The binder covers a patch of bacterial small ribosomal subunit protein uS8 made mostly of loops, with a few helix and strand residues alongside. The patch mixes lysines, arginines and acidic side chains with some hydrophobic residues and stretches of accessible backbone.

Target sequence: MDTIANMLTIIRNGCMAKKSEVIVQYSKINEKIIDIFKKEGFILGYEKEMKDNHPVIKVKLGYDDKKRPIINSLIRVSKPGRRVYVKHAAIQPVKRGLGVAILSTSKGVMTDKEAIKNNIGGELLCKIW

The starting design is a helical minibinder of 87 residues: SEEEREARAELEELLGKLRVFLREVEPVRGEMAPRNLRYIEKYLRRFNRAAKGITEEAFAEMKRLLIFMYMALEDDEEERERRRRRQ

Predicted starting complex, target first:
């Protein structure tokens, strides 16, 4: 089970369907990724909730004045059957710096910019632009 | 303080990204549809207003507005391309 891929698929499909919000499975890693999405401006916000005694994350999706999704692309990179690791020196900008790559490192889950600043590599989880 | 320094650095980075965007608009400004140019001007005014704040919320808003500006520029490019192909 790839809970990150499931979350990204739910968000991608929600944007395509023009939904105002979607509900994704809670996990510590999912919440950290979603928090980065919020701070980078890709989502309007999120709330952790309980649903049928299971934690979930309610994600508020955003659109421009022409009803186009803020999120243009969500790419799952490292997968359970095919992990992808990258050194900080090999990290490439996403969409000329308008997007972000998200890494799992020994110092936590962070953006490509933070990983470069800290001179640390990690598992390349996903990209968003 | 360190927090103040980091916030100032982030503001400067966002302002730099805005300058890059404005340089991309300049060559095509005269060919842009007035409606798309008005969207960009609206987003730019909101960006400059948000830039007066030094909060996480203000920075997220500025990033979102940059995305909107690029989306408006891309929409205009597609509209111009579509007109050329029809002829």
């Amino acid at each position: 089970m790839d809970t990150i891929a499931n979350m990204l698929t739910i968000i991608r499909n929600g944007c395509m369907a023009k939904k105002s919000e979607v509900i994704v499975q809670y996990s510590k890693i999912n919440e950290k990724i979603i928090d980065i999405f919020k701070k980078e401006g890709f989502i309007l916000g999120y709330e952790k909730e309980m649903k049928d005694n299971h934690p979930v994350i309610k994600v508020k999706l955003g659109y421009d004045d022409k009803k186009r999704p803020i999120i243009n692309s969500l790419i799952r990179v490292s997968k359970p059957g095919r992990r992808v690791y990258v050194k900080h020196a090999a990290i490439q900008p996403v969409k000329r710096g308008l997007g972000v790559a998200i890494l799992s490192t020994s110092k936590g889950v962070m953006t490509d910019k933070e990983a470069i600043k800290n001179n640390i590599g990690g598992e390349l989880l996903c990209k968003i632009w | 303080s360190e927090e103040e320094r980091e916030a100032r650095a982030e503001l400067e980075e966002l302002l730099g990204k805005l300058r890059v965007f404005l340089r991309e608009v300049e060559p095509v400004r005269g060919e842009m549809a007035p409606r798309n140019l008005r969207y960009i001007e609206k987003y730019l005014r909101r960006f400059n207003r948000a830039a007066k704040g030094i909060t996480e919320e203000a920075f997220a808003e500025m990033k979102r507005l940059l995305i909107f500006m690029y989306m408006a520029l891309e929409d205009d490019e597609e509209e111009r391309e579509r007109r050329r192909r029809r002829q």

Every structure and effect described here rests on a computed prediction of the interface, not on measurement.

At the start, the binder's third helix runs across target residues K39 to L44, Y63 to I70, K95 and L98. Its second helix meets target D65 and K66, and its first reaches target R96, G97 and K113. Each mutant is made from the working design, the best binder so far, and is compared with it. All mutations are in the binder.

K to L at position 63, within the binding region, is predicted to strongly disfavor binding. In the third helix, binder K63 forms a salt bridge with target E40 and a hydrogen bond to the backbone of target K39. Leucine can make neither, which may explain the loss, though the mutant cannot be placed on the target reliably. The lysine stays.

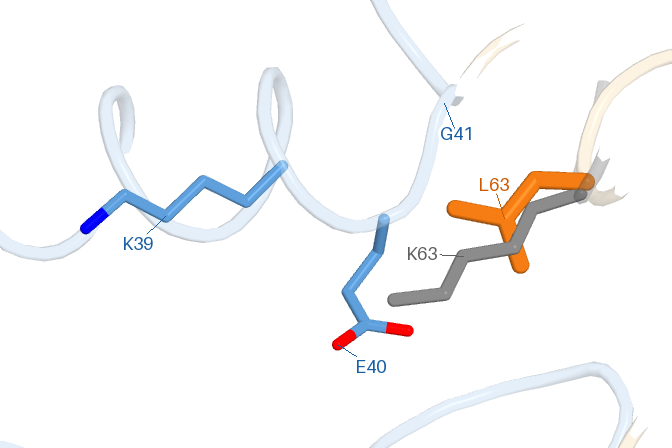
K to L at position 63, overlaid on the earlier pose, with the old side chain gray, the new one orange and target K39, E40 and G41 blue. Each close-up shows one of several predicted models, with close polar atoms joined by dashes; the text counts only contacts that most of the models share.

Scoring of Y to V at position 70 with D to Y at position 75 places the mutant below the working design in predicted binding. Position 70 trades contact with target L98 for K95 and R96, while position 75 gives up salt bridges to target K66 and R68. The binder shifts, bringing its K17, L66 and I67 against target L98 and breaking its K42 salt bridge to target D65. Neither mutation can be blamed alone, and both are dropped.

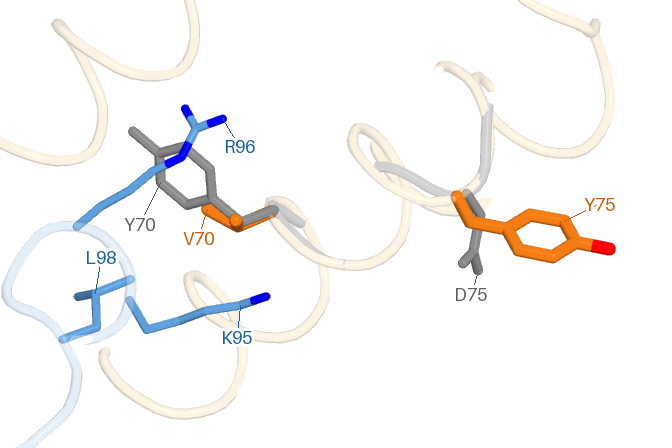
Y to V at position 70 and D to Y at position 75, with the old binder overlaid on the new pose, near target K95, R96 and L98.

Should the binder carry F to L at position 59, its affinity is predicted to rise. Neither side chain makes a lasting target contact from this third-helix position. Elsewhere, binder E24 loses its salt bridge to target R96 and binder E10 approaches the like-charged target E40, so the contacts do not explain the gain. L59 enters the working design.

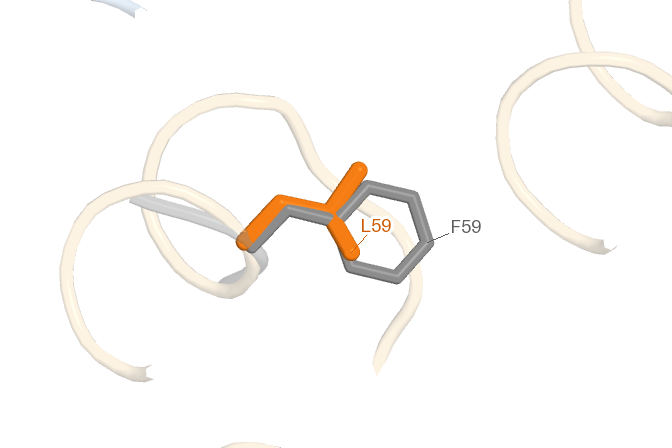
F to L at position 59, with no target residue near enough to show.

Y to R at position 39, on the binding face of the second helix, has a neutral predicted influence on binding. The tyrosine rests against target D65 and K66. Arginine forms a salt bridge with that aspartate but also brings positive charge near target K66 and R68, so attraction and repulsion may cancel. The tyrosine is retained.

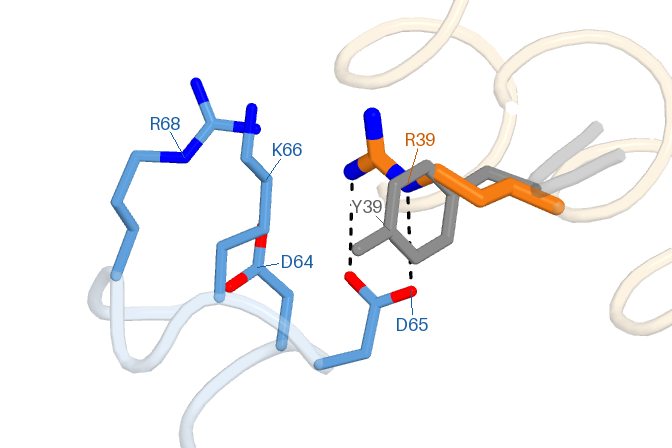
Y to R at position 39, beside target D64, D65, K66 and R68.

Scoring of I to V at position 67 puts its predicted binding far below that of the working design. The isoleucine, in the third helix, lies against target F42, whereas valine, one carbon smaller, only grazes target N72 and L98. Binder R64 and F68 also lose contact with target L44 and Y63, respectively. The position seems to need enough length to reach the phenylalanine, and valine is rejected.

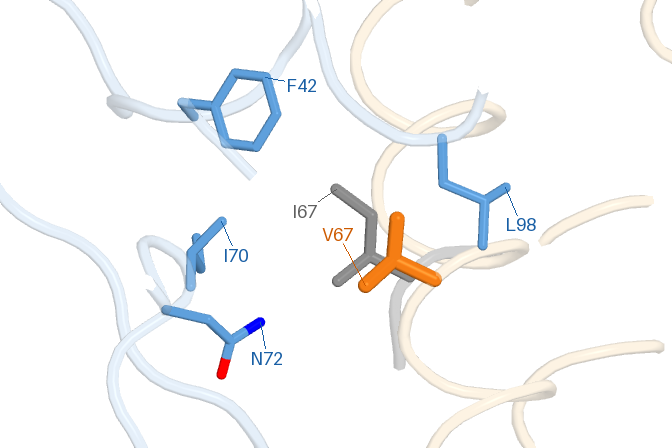
I to V at position 67, among target F42, I70, N72 and L98.

With E to Y at position 56, the binder's affinity is expected to fall sharply. Early in the third helix, the glutamate lies along target K39 and pairs with its charge, while tyrosine finds no stable partner. The lost pairing or the bulky ring could be responsible, but the contacts do not settle why the drop is so large. The working design is unchanged.

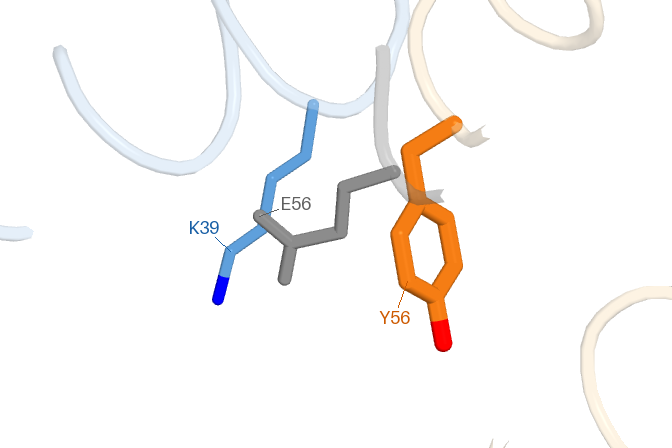
E to Y at position 56, with target K39.

E to L at position 13 and K to R at position 63, both in the binding region, are together predicted to strongly disfavor binding. The first-helix salt bridge to target K113 disappears, as do the bonds from position 63 to target K39 and E40, and the binder moves on the target. Positive charge alone may not suffice at position 63, although the paired mutation leaves the cause open. Neither is kept.

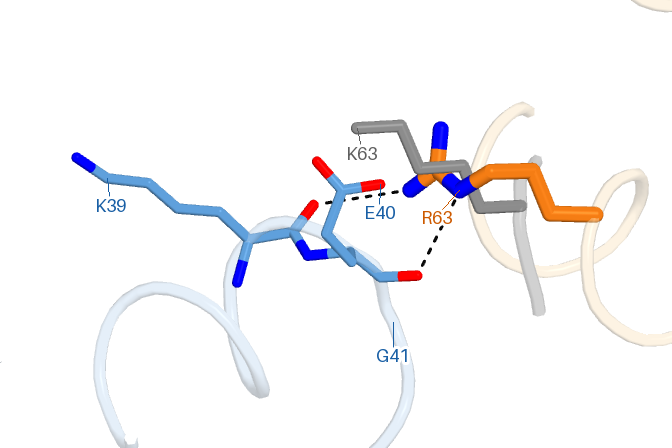
K to R at position 63, near target K39, E40 and G41.

Scoring of E to Y at position 6 leaves the mutant level with the working design in predicted binding. Both side chains merely brush target K117 from the first helix, which suggests that this position is too peripheral for the swap to matter. The glutamate stays.

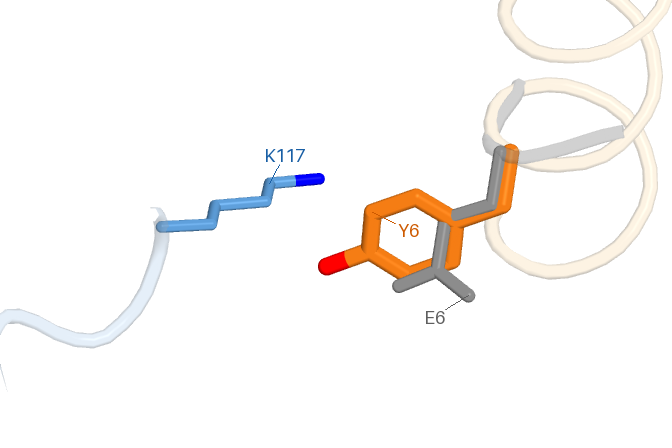
E to Y at position 6, with target K117.

Should the binder carry Y to I at position 43 and R to A at position 64, its predicted affinity falls steeply. Binder Y43, in the second helix, leans on target D65. Binder R64, in the third, hydrogen-bonds to the backbone of target G41 and I43 and covers target G41, L44 and I70. Two smaller side chains may remove too much contact, but the mutant has no dependable bound structure and their effects cannot be separated. Both are discarded.

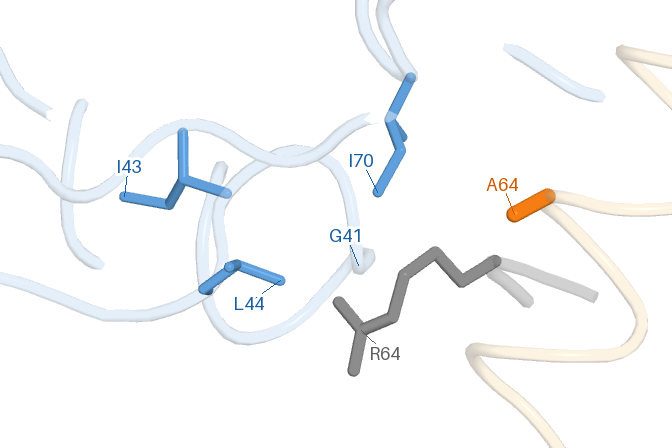
R to A at position 64, with target G41, I43, L44 and I70.

I to R at position 67, within the binding region, is predicted to favor binding. Arginine keeps the isoleucine's contact with target F42, adds one with target L98, and hydrogen-bonds to the backbone of target E40, G41 and L98. Its long stem apparently supplies the reach that valine lacks, while its guanidinium tip suits backbone carbonyls. R67 joins L59 in the working design.

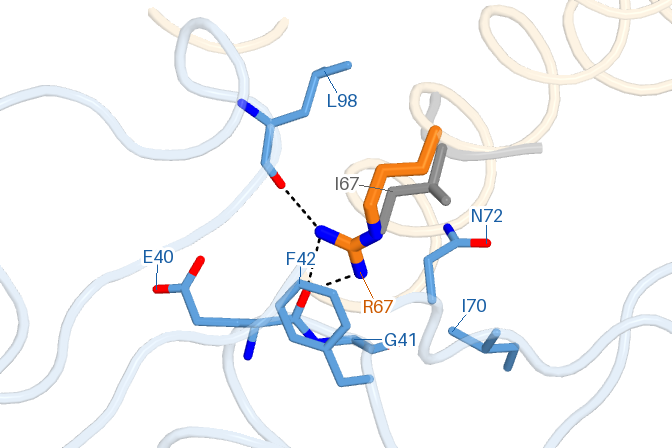
I to R at position 67, among target E40, G41, F42, I70, N72 and L98.

Scoring of R to M at position 64 gives predicted binding on a par with the working design. Methionine covers target G41 and I70 as arginine does, but without the hydrogen bond to the glycine backbone. Binder Y43 meanwhile gains a hydrogen bond to target D65. Packing seems to matter more than charge at position 64, and the mutant is not adopted.

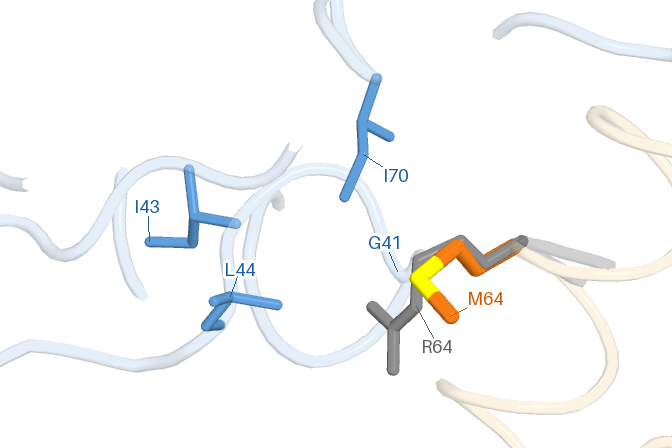
R to M at position 64, beside target G41, I43, L44 and I70.

If the binder carries R to M at position 64 with M to R at position 71, its affinity is expected to rise. M64 again covers target G41 and I70. Farther along the third helix, M71 simply rests on target R68, whereas R71 forms a salt bridge with target D64 and hydrogen bonds to the backbone of target P69 and I70. These appear to outweigh the nearby positive charge of target R68. Since M64 alone is neutral, R71 probably drives the gain. Both mutations are carried forward.

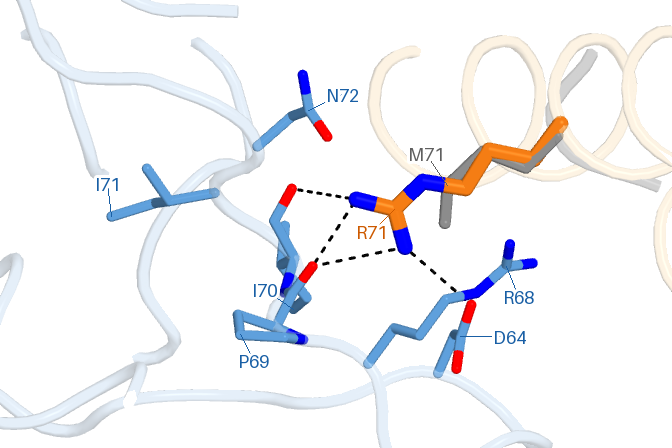
M to R at position 71, with target D64, R68, P69, I70, I71 and N72.

E to P at position 56, in the binding region, is predicted to have a neutral influence on binding. Proline gives up the salt bridge and packing with target K39, so that pairing looks dispensable in this design. Its loss alone is therefore a doubtful explanation for the earlier tyrosine result. Proline is often tolerated near the start of a helix, which may apply here. The working design keeps E56.

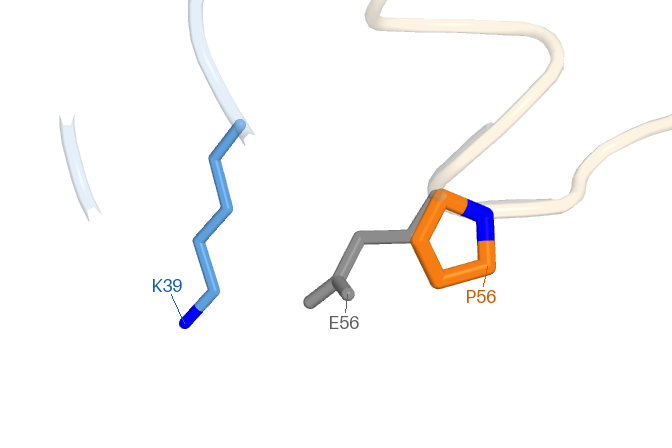
E to P at position 56, with target K39.

Scoring of M to R at position 64 places this reversion level with the working design in predicted binding. Arginine regains its hydrogen bond to the backbone of target G41, and both side chains cover target G41 and I70. This supports crediting the earlier gain to binder R71. M64 remains.

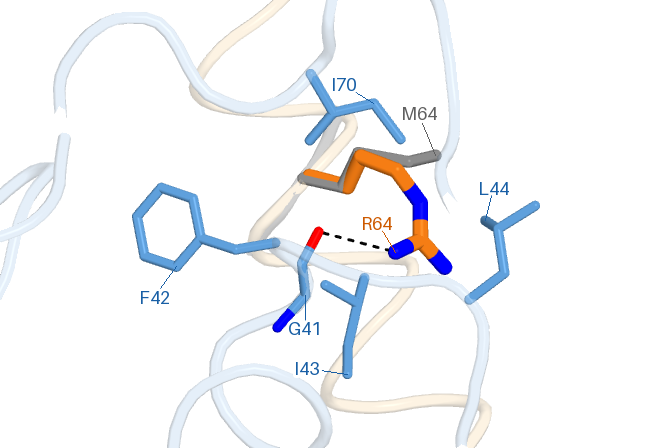
M to R at position 64, among target G41, F42, I43, L44 and I70.

Should the binder carry E to K at position 56 and M to L at position 64, its modelled affinity falls. Lysine replaces the salt bridge to target K39 with a like charge, and the branched leucine touches target I70 but no longer G41. Repulsion, reduced packing or both could account for the decline. Neither mutation is retained.

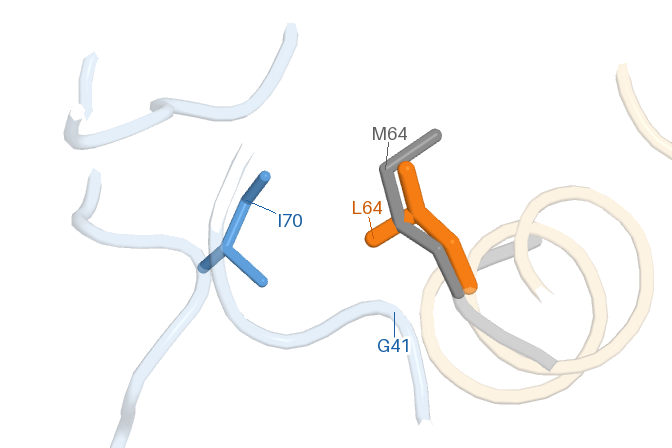
M to L at position 64, beside target G41 and I70.

E to I at position 13, on the binding face of the first helix, is computed to be neutral for binding. The salt bridge to target K113 goes, as does the one between binder E24 and target R96, so neither seems essential. This hints that position 63 is the larger problem in the earlier double mutant at 13 and 63. E13 stays.

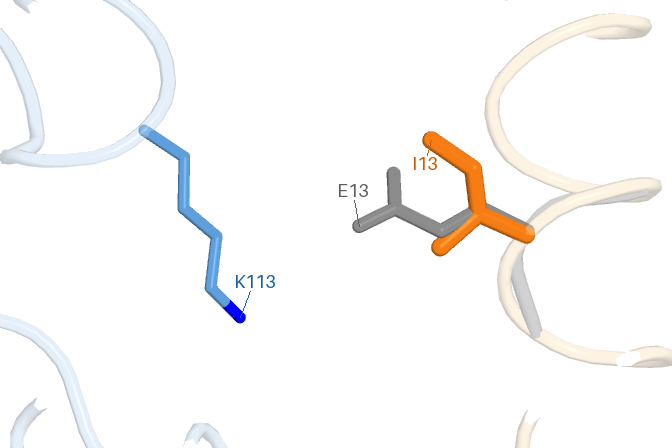
E to I at position 13, with target K113.

Scoring of R to V at position 67 with D to Q at position 75 puts predicted binding far below the working design. Valine loses the arginine's backbone hydrogen bonds and its contact with target F42, and only skims target L98. Uncharged glutamine reduces the salt bridges with target K66 and R68 to glancing contacts. Valine's earlier showing makes it a likely contributor, but the share of position 75 is unknown. Both are rejected.

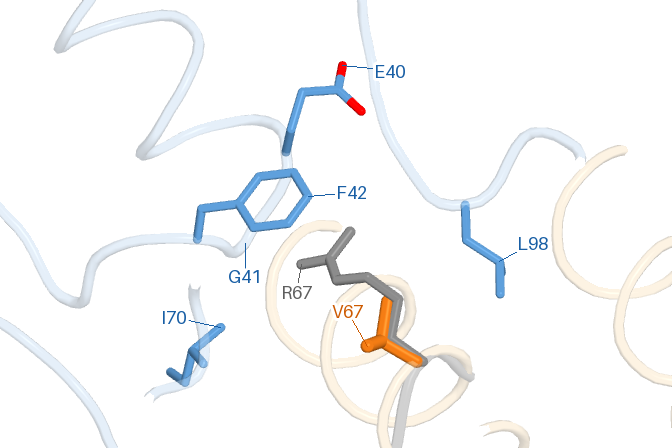
R to V at position 67, among target E40, G41, F42, I70 and L98.

With E to Q at position 13 and Y to L at position 70, the binder's affinity is predicted to fall. Glutamine loses the salt bridge to target K113. Leucine still touches target L98, but binder L66 no longer does, and binder R67 loses its hydrogen bond to target G41. Because position 13 tolerates isoleucine, the missing tyrosine is the likelier cause, perhaps through its support of these neighbors, though no mutant isolates it. Neither mutation is kept.

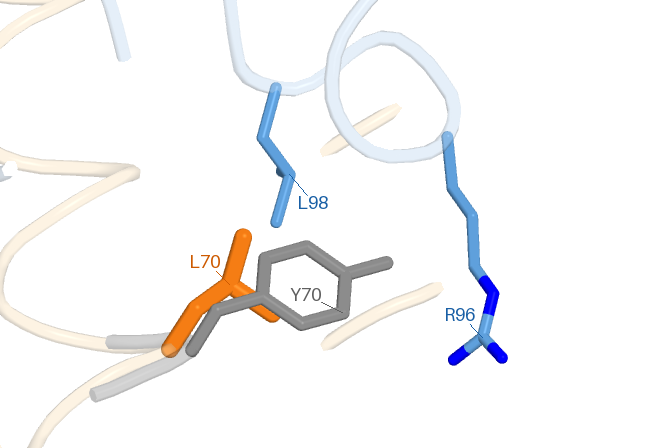
Y to L at position 70, near target R96 and L98.

The best design overall carries F to L at position 59, R to M at position 64, I to R at position 67 and M to R at position 71. Its predicted binding is far better than that of the starting design, and its interface is modelled with confidence.

Final sequence: SEEEREARAELEELLGKLRVFLREVEPVRGEMAPRNLRYIEKYLRRFNRAAKGITEEALAEMKMLLRFMYRALEDDEEERERRRRRQ

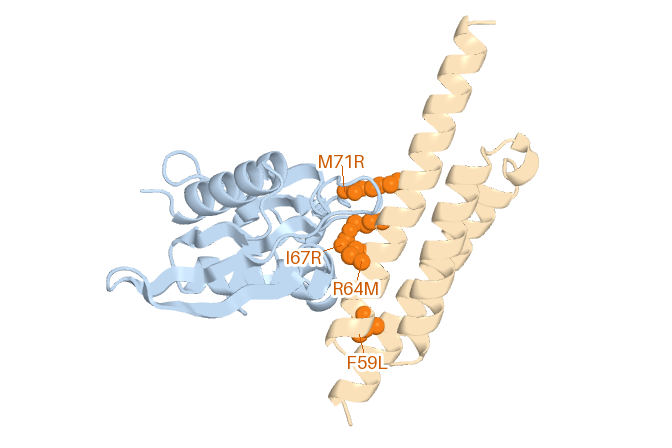
The final complex, with the target pale blue, the binder pale orange and the side chains that differ from the start as orange spheres.

The predictions favor a binder whose third helix carries the interface, using long, basic side chains that hydrogen-bond to the target's backbone. Arginine at position 67 does this while lying against target F42 and L98, and arginine at 71 does it while pairing with target D64. Lysine at 63 pairs with target E40, and both mutants that replace it fare far worse. Position 64 accepts methionine or arginine, either of which spans target G41 and I70. Leucine is preferred over phenylalanine at 59, for no evident interface reason. Binder Y70, against target L98, and binder D75, facing target K66 and R68, are worth keeping, though the evidence comes only from double mutants.

The predictions disfavor a short side chain such as valine at binder position 67, leucine at 63 and tyrosine at 56. Double mutants also cast doubt on alanine or leucine at 64, isoleucine at 43, arginine at 63 and lysine at 56. Binder positions 6, 13 and 39 tolerate the single mutations tried, and the salt bridges to target K39, R96 and K113 can be lost with little change in predicted binding.